Engineer: What part of the target's surface does this nanobody cover?

Analyst: The target is the UPF0235 protein PHYC_00825 from Phycisphaerae, possibly one domain of it. The binder covers a patch formed by two helices, the loops that follow them and a nearby strand. All structures and binding outcomes here are computational estimates, not measurements.

Engineer: The target sequence is: MRVKIEEEAKSRGSPPACRLSVKVVPGSRKSQIVGVLGDRLKIKVAAPPEDGRANRAMCELLAGALGISSRGVSVIAGLTHPEKTVRVEGLTGPQVRTRLGV

The starting nanobody is: QVQLQESGGGLVQPGGSLRLSCAASGDTSNILSVGWYRQAPGHQRELVAVKHIFIPTIYTESVKGRFTISRDNARKMVYLQMNSLKPEDTAVYYCNALRVSYYGGLPGGEEYWGQGTQVTVSS

The predicted pose of the binder on its target:
Amino acid sequence: MRVKIEEEAKSRGSPPACRLSVKVVPGSRKSQIVGVLGDRLKIKVAAPPEDGRANRAMCELLAGALGISSRGVSVIAGLTHPEKTVRVEGLTGPQVRTRLGV
Amino acid sequence: QVQLQESGGGLVQPGGSLRLSCAASGDTSNILSVGWYRQAPGHQRELVAVKHIFIPTIYTESVKGRFTISRDNARKMVYLQMNSLKPEDTAVYYCNALRVSYYGGLPGGEEYWGQGTQVTVSS
Repeated sequence: MRVKIEEEAKSRGSPPACRLSVKVVPGSRKSQIVGVLGDRLKIKVAAPPEDGRANRAMCELLAGALGISSRGVSVIAGLTHPEKTVRVEGLTGPQVRTRLGV
Repeated sequence: QVQLQESGGGLVQPGGSLRLSCAASGDTSNILSVGWYRQAPGHQRELVAVKHIFIPTIYTESVKGRFTISRDNARKMVYLQMNSLKPEDTAVYYCNALRVSYYGGLPGGEEYWGQGTQVTVSS
């Protein structure tokens, strides 16, 4: 099963964007991208779950791994749930797969 | 700017081994990942192995236990040890690197590819 990555329908004048399915484990000893879990990318973060801190830590880790600004990485579904949808701006689905090895 | 040059490809019998090398030159600071991809005629380029700072080393399923990626940062080399080769491993193998540069404090990923080296596994 490949990690689910869905490209957004391109609006006129918009940069590419895609949606990445993830599972987040907060409160870990250190932040790391763990690997594939079903159709989701499993991510551990050191930050606690409160006040959106785990979501910000996850987005920062993903942005770092993708080589883009964290401004281009946001949670768009599952804000308070471990299974989330993350929007990645500025990269195509194939680019995200290459950069993350998924 | 990074330049990547592969070597070590060739013709080998099934069950044989090869070691691919990838020499990196230029500005090799801030490399996030190095990897090997392959492309057979009529197929899309596919991941073989990726060594990434933030991700455990990744291998495509068909090569697990047979191939090993390694990196020598001092010599600016990336290697792919390929054991127990099969005809299905026949392809052009490409070295890849992802580097981050910063412009105005903002990171920008830069993808670099080698020209490829042919691996042919046949009796």

Numbering runs sequentially along each chain, with no antibody scheme. Each trial is compared with the template, meaning the best design so far. What happens on changing the binder's isoleucine 55 to lysine?

Analyst: Ile55, in CDR2, rests against the target's Ile33 and Leu100. With lysine, predicted binding is greatly reduced, and the model finds no reliable placement for the binder. A charged side chain probably suits these two hydrophobic neighbours poorly. The template stays.

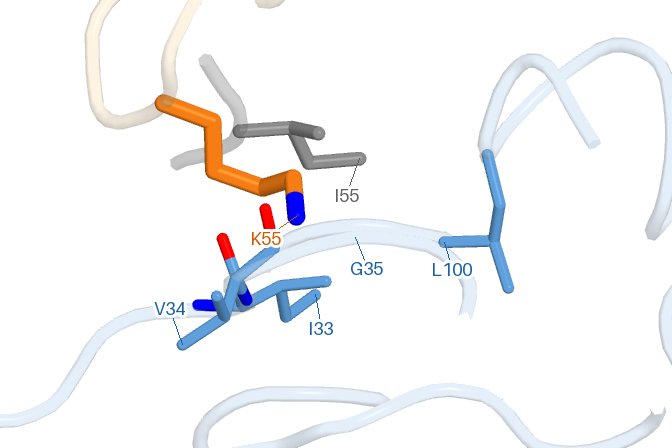
Isoleucine 55 to lysine near the target's Ile33 and Leu100, with the old side chain gray, the new one orange and target residues blue. Each close-up shows one of several predicted models, with close polar atoms joined by dashes; some don't hold up in repeat predictions, and the text doesn't count them.

Engineer: What about glutamate 111 to serine, in CDR3?

Analyst: Glu111 lies against the target's Arg99 and forms a salt bridge with it. The mutant is far less likely to bind, by the model, and is dropped. Its pose is uncertain, but short, neutral serine cannot supply the charge pairing, which is the likely loss.

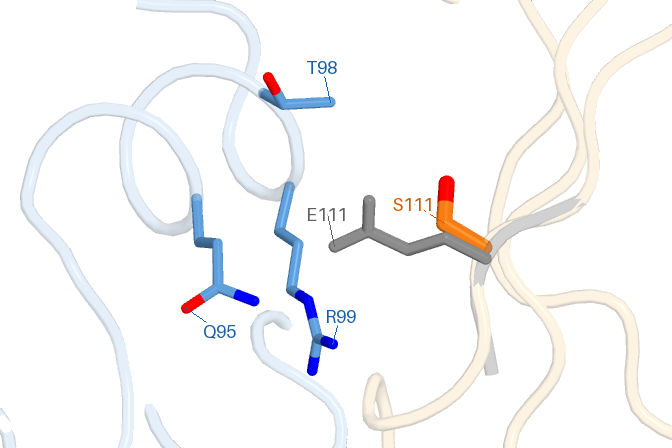
Glutamate 111 to serine, with the target's Gln95, Thr98 and Arg99.

Engineer: And glycine 109 to aspartate?

Analyst: This CDR3 glycine makes a backbone-to-backbone hydrogen bond with the target's Gly67. The predicted effect is strongly negative, with no dependable pose, so glycine stays. Such a close approach may leave no room for a side chain, or may need backbone angles that glycine adopts most easily.

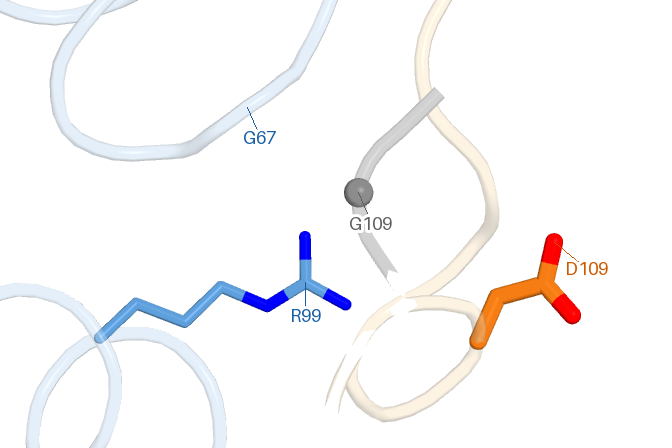
Glycine 109 to aspartate, with the target's Gly67 and Arg99.

Engineer: How does its neighbour respond to changing glycine 108 to proline?

Analyst: Gly108 only grazes the target's Gly67. The variant is predicted to bind much worse, cannot be placed with confidence and is set aside. So light a contact hardly explains that. Proline may force the loop out of the shape that presents Gly109.

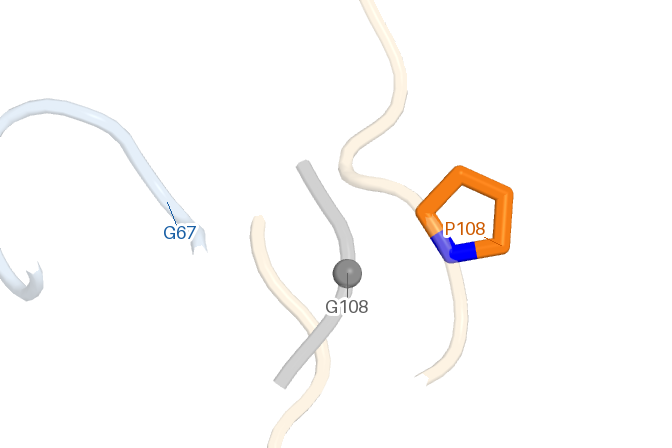
Glycine 108 to proline, with the target's Gly67.

Engineer: What does leucine 98 to aspartate do?

Analyst: The binder's Leu98, early in CDR3, leans on the target's Arg99. With aspartate, the design is predicted to bind far more weakly, and no clear pose emerges. An acid near arginine sounds attractive, but leucine's fit against that long side chain seems to matter more. Leucine is kept.

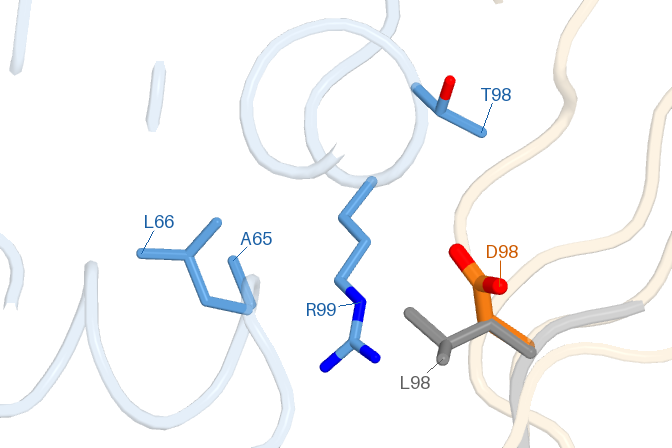
Leucine 98 to aspartate, with the target's Ala65, Leu66, Thr98 and Arg99.

Engineer: In CDR1, what about leucine 32 to isoleucine?

Analyst: Leu32 brushes the target's Gly64, Ala65 and Gly67, where a helix runs into a loop. Predicted binding is improved, and this design becomes the template. Ile32 makes the same light contacts, so they don't explain the gain. Branching nearer the backbone might steady the binder's own loop.

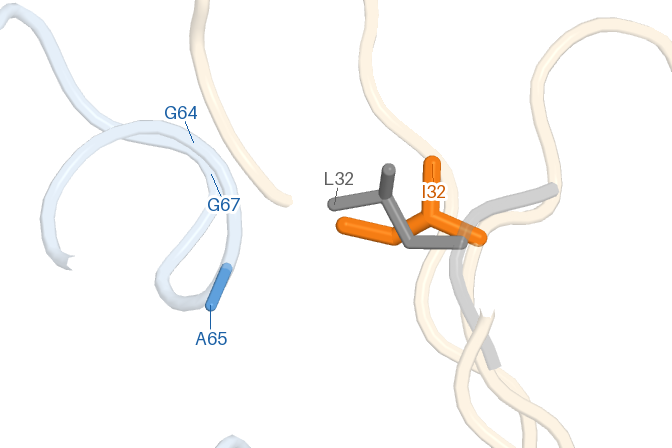
Leucine 32 to isoleucine, with the target's Gly64, Ala65 and Gly67.

Engineer: What comes of the binder's valine 100 to alanine?

Analyst: This CDR3 valine has only a faint contact with the target's Gly67. The predicted effect is large and negative, the pose is unreliable, and the template keeps valine. The contact is too slight to account for this, though valine's bulk may help support CDR3.

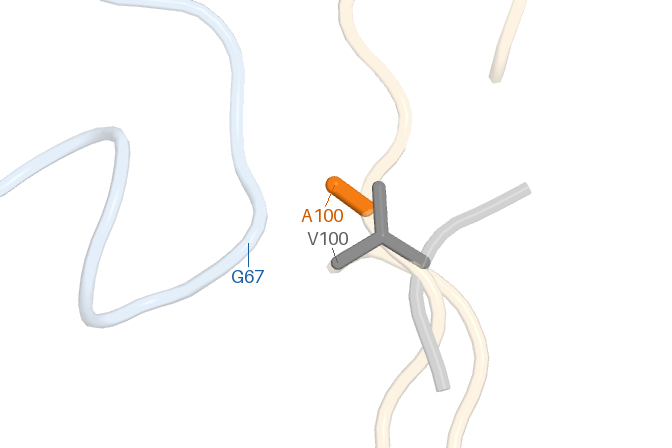
Valine 100 to alanine, with the target's Gly67.

Engineer: And proline 107 to leucine?

Analyst: Pro107, in CDR3, sits against Ile68 and Ser69 in the target's loop. The mutant is predicted to bind much worse and is not kept. No trustworthy pose is available, but leucine preserves hydrophobic character, so the loss may lie in proline's compact ring and its restraint on the backbone.

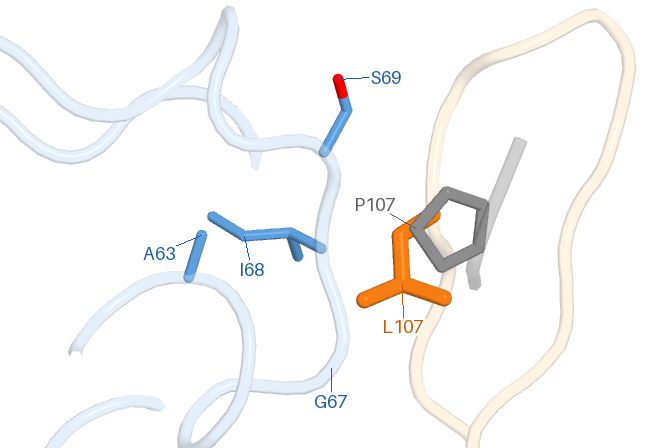
Proline 107 to leucine, with the target's Gly67, Ile68 and Ser69.

Engineer: How does leucine 98 to phenylalanine fare?

Analyst: It replaces the binder's leucine beside the target's Arg99. By the model, the design is far less likely to bind, and its placement is uncertain. Aromatic rings can stack on arginine, but this one may be too bulky for the space. The template is unchanged.

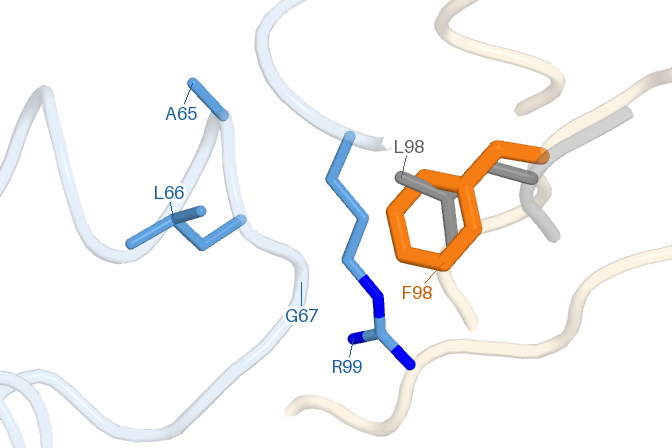
Leucine 98 to phenylalanine, with the target's Ala65, Leu66 and Arg99.

Engineer: What about proline 107 to arginine?

Analyst: The proline again starts against the target's Ile68 and Ser69. Predicted binding is sharply reduced, with no settled pose, so proline remains. Arginine and leucine differ greatly in chemistry, yet both remove the ring, which points to loop shape as the shared problem.

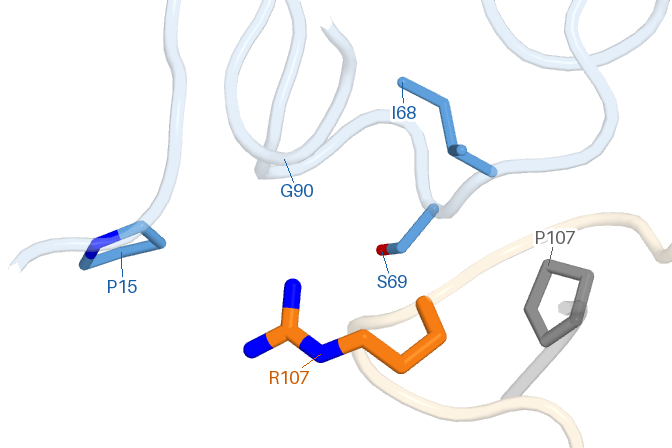
Proline 107 to arginine, with the target's Pro15, Ile68, Ser69 and Gly90.

Engineer: In CDR2, what does isoleucine 58 to tyrosine do?

Analyst: Ile58 presses on Gly101, near the target's C-terminus. The variant is predicted to bind worse and is not carried forward. Tyr58 only skims Gly101, while the binder's Val50 now settles against that residue. The larger ring probably fits less snugly, and the added valine contact does not appear to compensate.

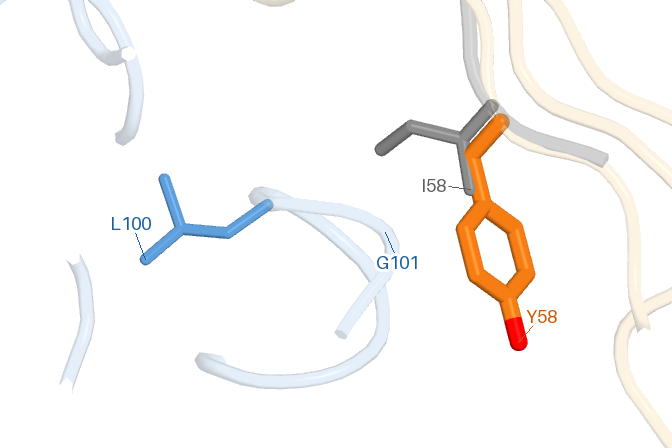
Isoleucine 58 to tyrosine, with the target's Leu100 and Gly101.

Engineer: And leucine 98 to isoleucine?

Analyst: This swaps the binder's leucine against the target's Arg99 for its isomer. The predicted effect is strongly negative, and the model cannot place the binder reliably. Size and hydrophobicity hardly change, so the position of the branch probably matters. Leucine stays.

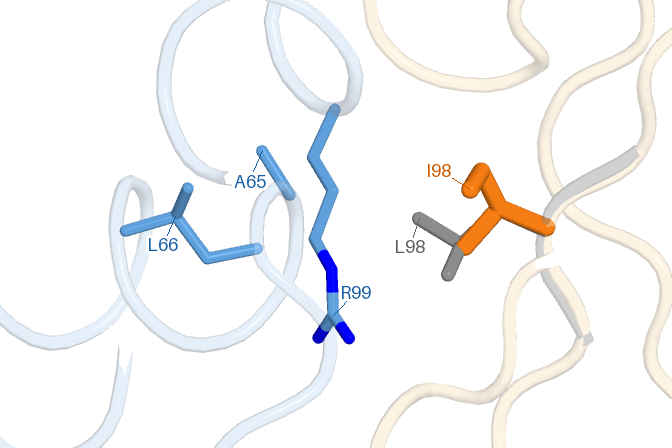
Leucine 98 to isoleucine, with the target's Ala65, Leu66 and Arg99.

Engineer: What happens with glycine 109 to alanine?

Analyst: In this template, Gly109's backbone hydrogen-bonds to both the target's Gly67 backbone and its Arg99. The mutant is predicted to bind far more weakly, lacks a convincing pose and is dropped. A lone methyl group is costly, as aspartate is, which suggests a constraint of space or backbone geometry rather than charge.

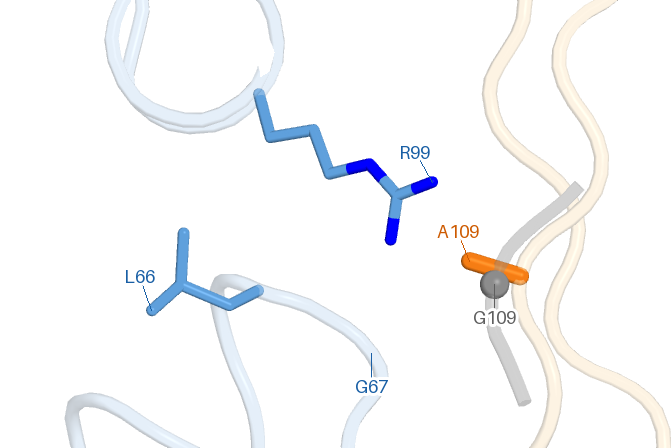
Glycine 109 to alanine, with the target's Leu66, Gly67 and Arg99.

Engineer: What about leucine 98 to tyrosine?

Analyst: The starting contact is again the binder's leucine on the target's Arg99. Predicted binding is greatly reduced, the pose is doubtful, and the template holds. Acidic, aromatic and isomeric replacements all lose here, so the site appears to select leucine's particular shape.

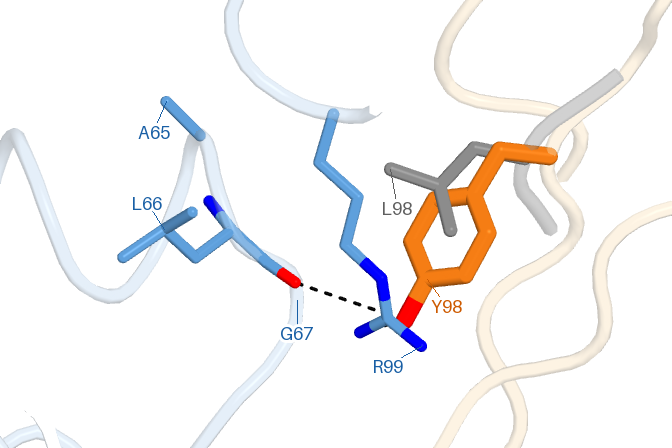
Leucine 98 to tyrosine, with the target's Ala65, Leu66 and Arg99.

Engineer: And phenylalanine 54 to tyrosine, in CDR2?

Analyst: Phe54 lies along a target helix, touching Leu61, Gly64 and Ala65. The design is predicted to bind more tightly and becomes the template, carrying Ile32 with it. Tyr54 still covers Gly64 and Ala65, whose small size presumably lets a ring lie close, but its Leu61 contact drops away. No hydrogen bond from the hydroxyl to the target appears, so the contacts leave the gain unexplained.

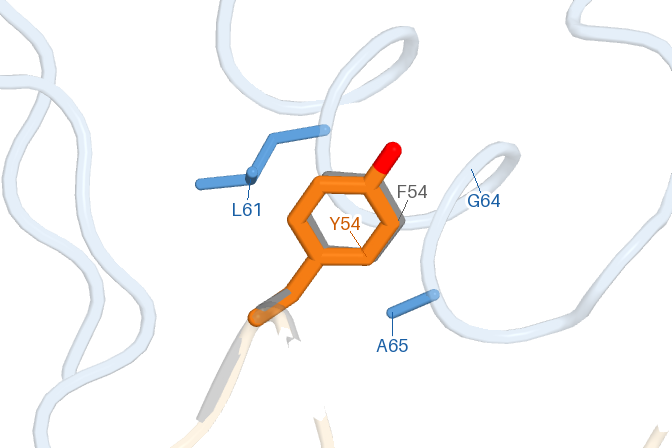
Phenylalanine 54 to tyrosine, with the target's Leu61, Gly64 and Ala65.

Engineer: On this template, what does proline 107 to leucine do?

Analyst: Pro107 still rests on the target's Ile68 and Ser69. The variant is again predicted to bind much worse, so proline is retained. This time there is a pose, in which Leu107 contacts Ile68 and makes a backbone-to-backbone hydrogen bond with Ser69. That bond apparently cannot make up for the ring's fit and rigidity.

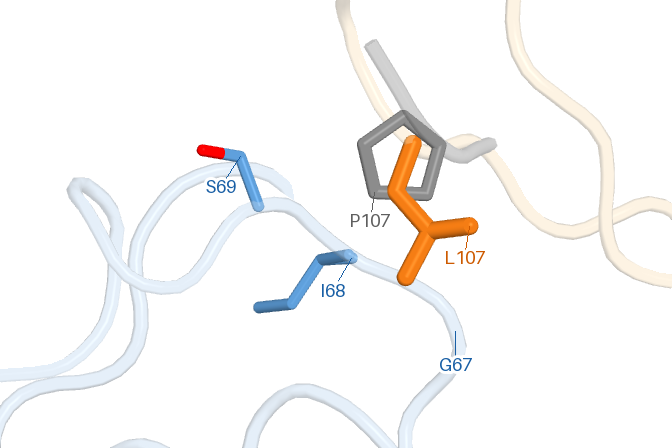
Proline 107 to leucine, with the target's Gly67, Ile68 and Ser69.

Engineer: How about leucine 106 to phenylalanine?

Analyst: Leu106, in CDR3, lightly touches the target's Ser69 and Arg71. The mutant is far less likely to bind, by the model, and is discarded. Phe106 does make fuller contact with Arg71, so the contacts don't explain the loss. Accommodating the ring may strain the neighbouring stretch of CDR3.

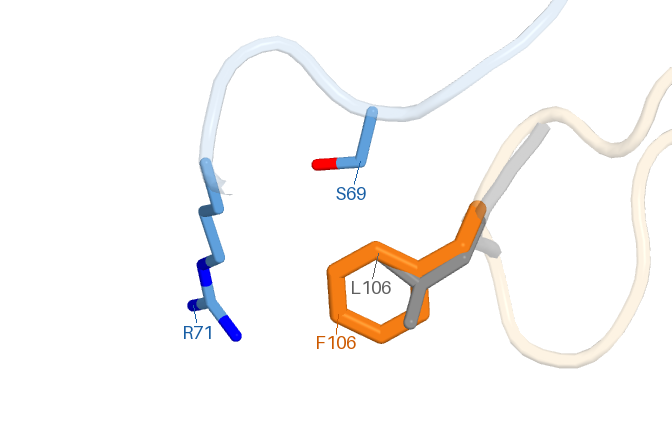
Leucine 106 to phenylalanine, with the target's Ser69 and Arg71.

Engineer: What comes of proline 56 to alanine?

Analyst: This CDR2 proline sits against Val34 in the target's strand. The predicted effect is positive, and the mutation joins the template. Ala56 keeps the Val34 contact and adds a backbone-to-backbone hydrogen bond with the target's Ile33. Alanine has the backbone NH that proline lacks, which probably allows pairing with the strand. The binder's His52 loses its hydrogen bond to the target's Arg99 backbone, a cost that seems to be outweighed.

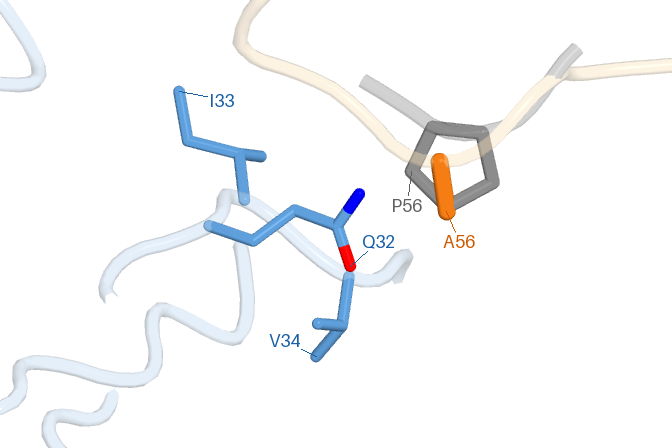
Proline 56 to alanine, with the target's Gln32, Ile33 and Val34.

Engineer: Which design is best overall?

Analyst: The one combining leucine 32 to isoleucine, phenylalanine 54 to tyrosine and proline 56 to alanine. It is predicted to bind far better than the starting nanobody, with a confidently modelled interface. In it, Tyr54 touches the target's Leu61 and also forms a backbone-to-backbone hydrogen bond with Ile33.

Its sequence is: QVQLQESGGGLVQPGGSLRLSCAASGDTSNIISVGWYRQAPGHQRELVAVKHIYIATIYTESVKGRFTISRDNARKMVYLQMNSLKPEDTAVYYCNALRVSYYGGLPGGEEYWGQGTQVTVSS

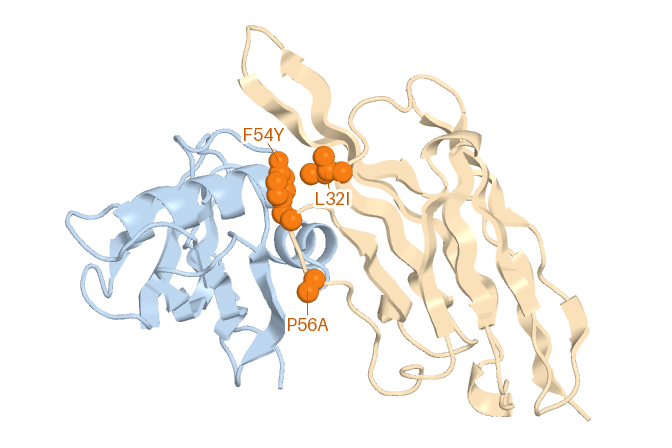
The whole final complex, with the target pale blue, the binder pale orange and the side chains that differ from the start as orange spheres.

Engineer: So what does this target want from a binder?

Analyst: In CDR2, the predictions favor tyrosine at 54 over the target's helix, hydrophobic isoleucine at 55 against Ile33 and Leu100, and alanine at 56, whose backbone can pair with the strand. They prefer isoleucine at 58 against the target's Gly101, and at 32 in CDR1. The binder's His52 and Leu47 also contact the target, at Ala65 and Gly101 respectively, but are untested.

In CDR3, they favor meeting the target's Arg99 with leucine at 98 and negatively charged glutamate at 111. Along the target's Gly67 to Ser69 loop, they favor proline at 107 and glycines at 108 and 109, with the binder's Val100 and Leu106 left intact.

The predictions argue against a positive charge at 55, losing the acid at 111, aromatic rings at 58, 98 or 106, and side chains at 109. Even conservative mutations in CDR3 carry large predicted costs, so its shape appears worth preserving.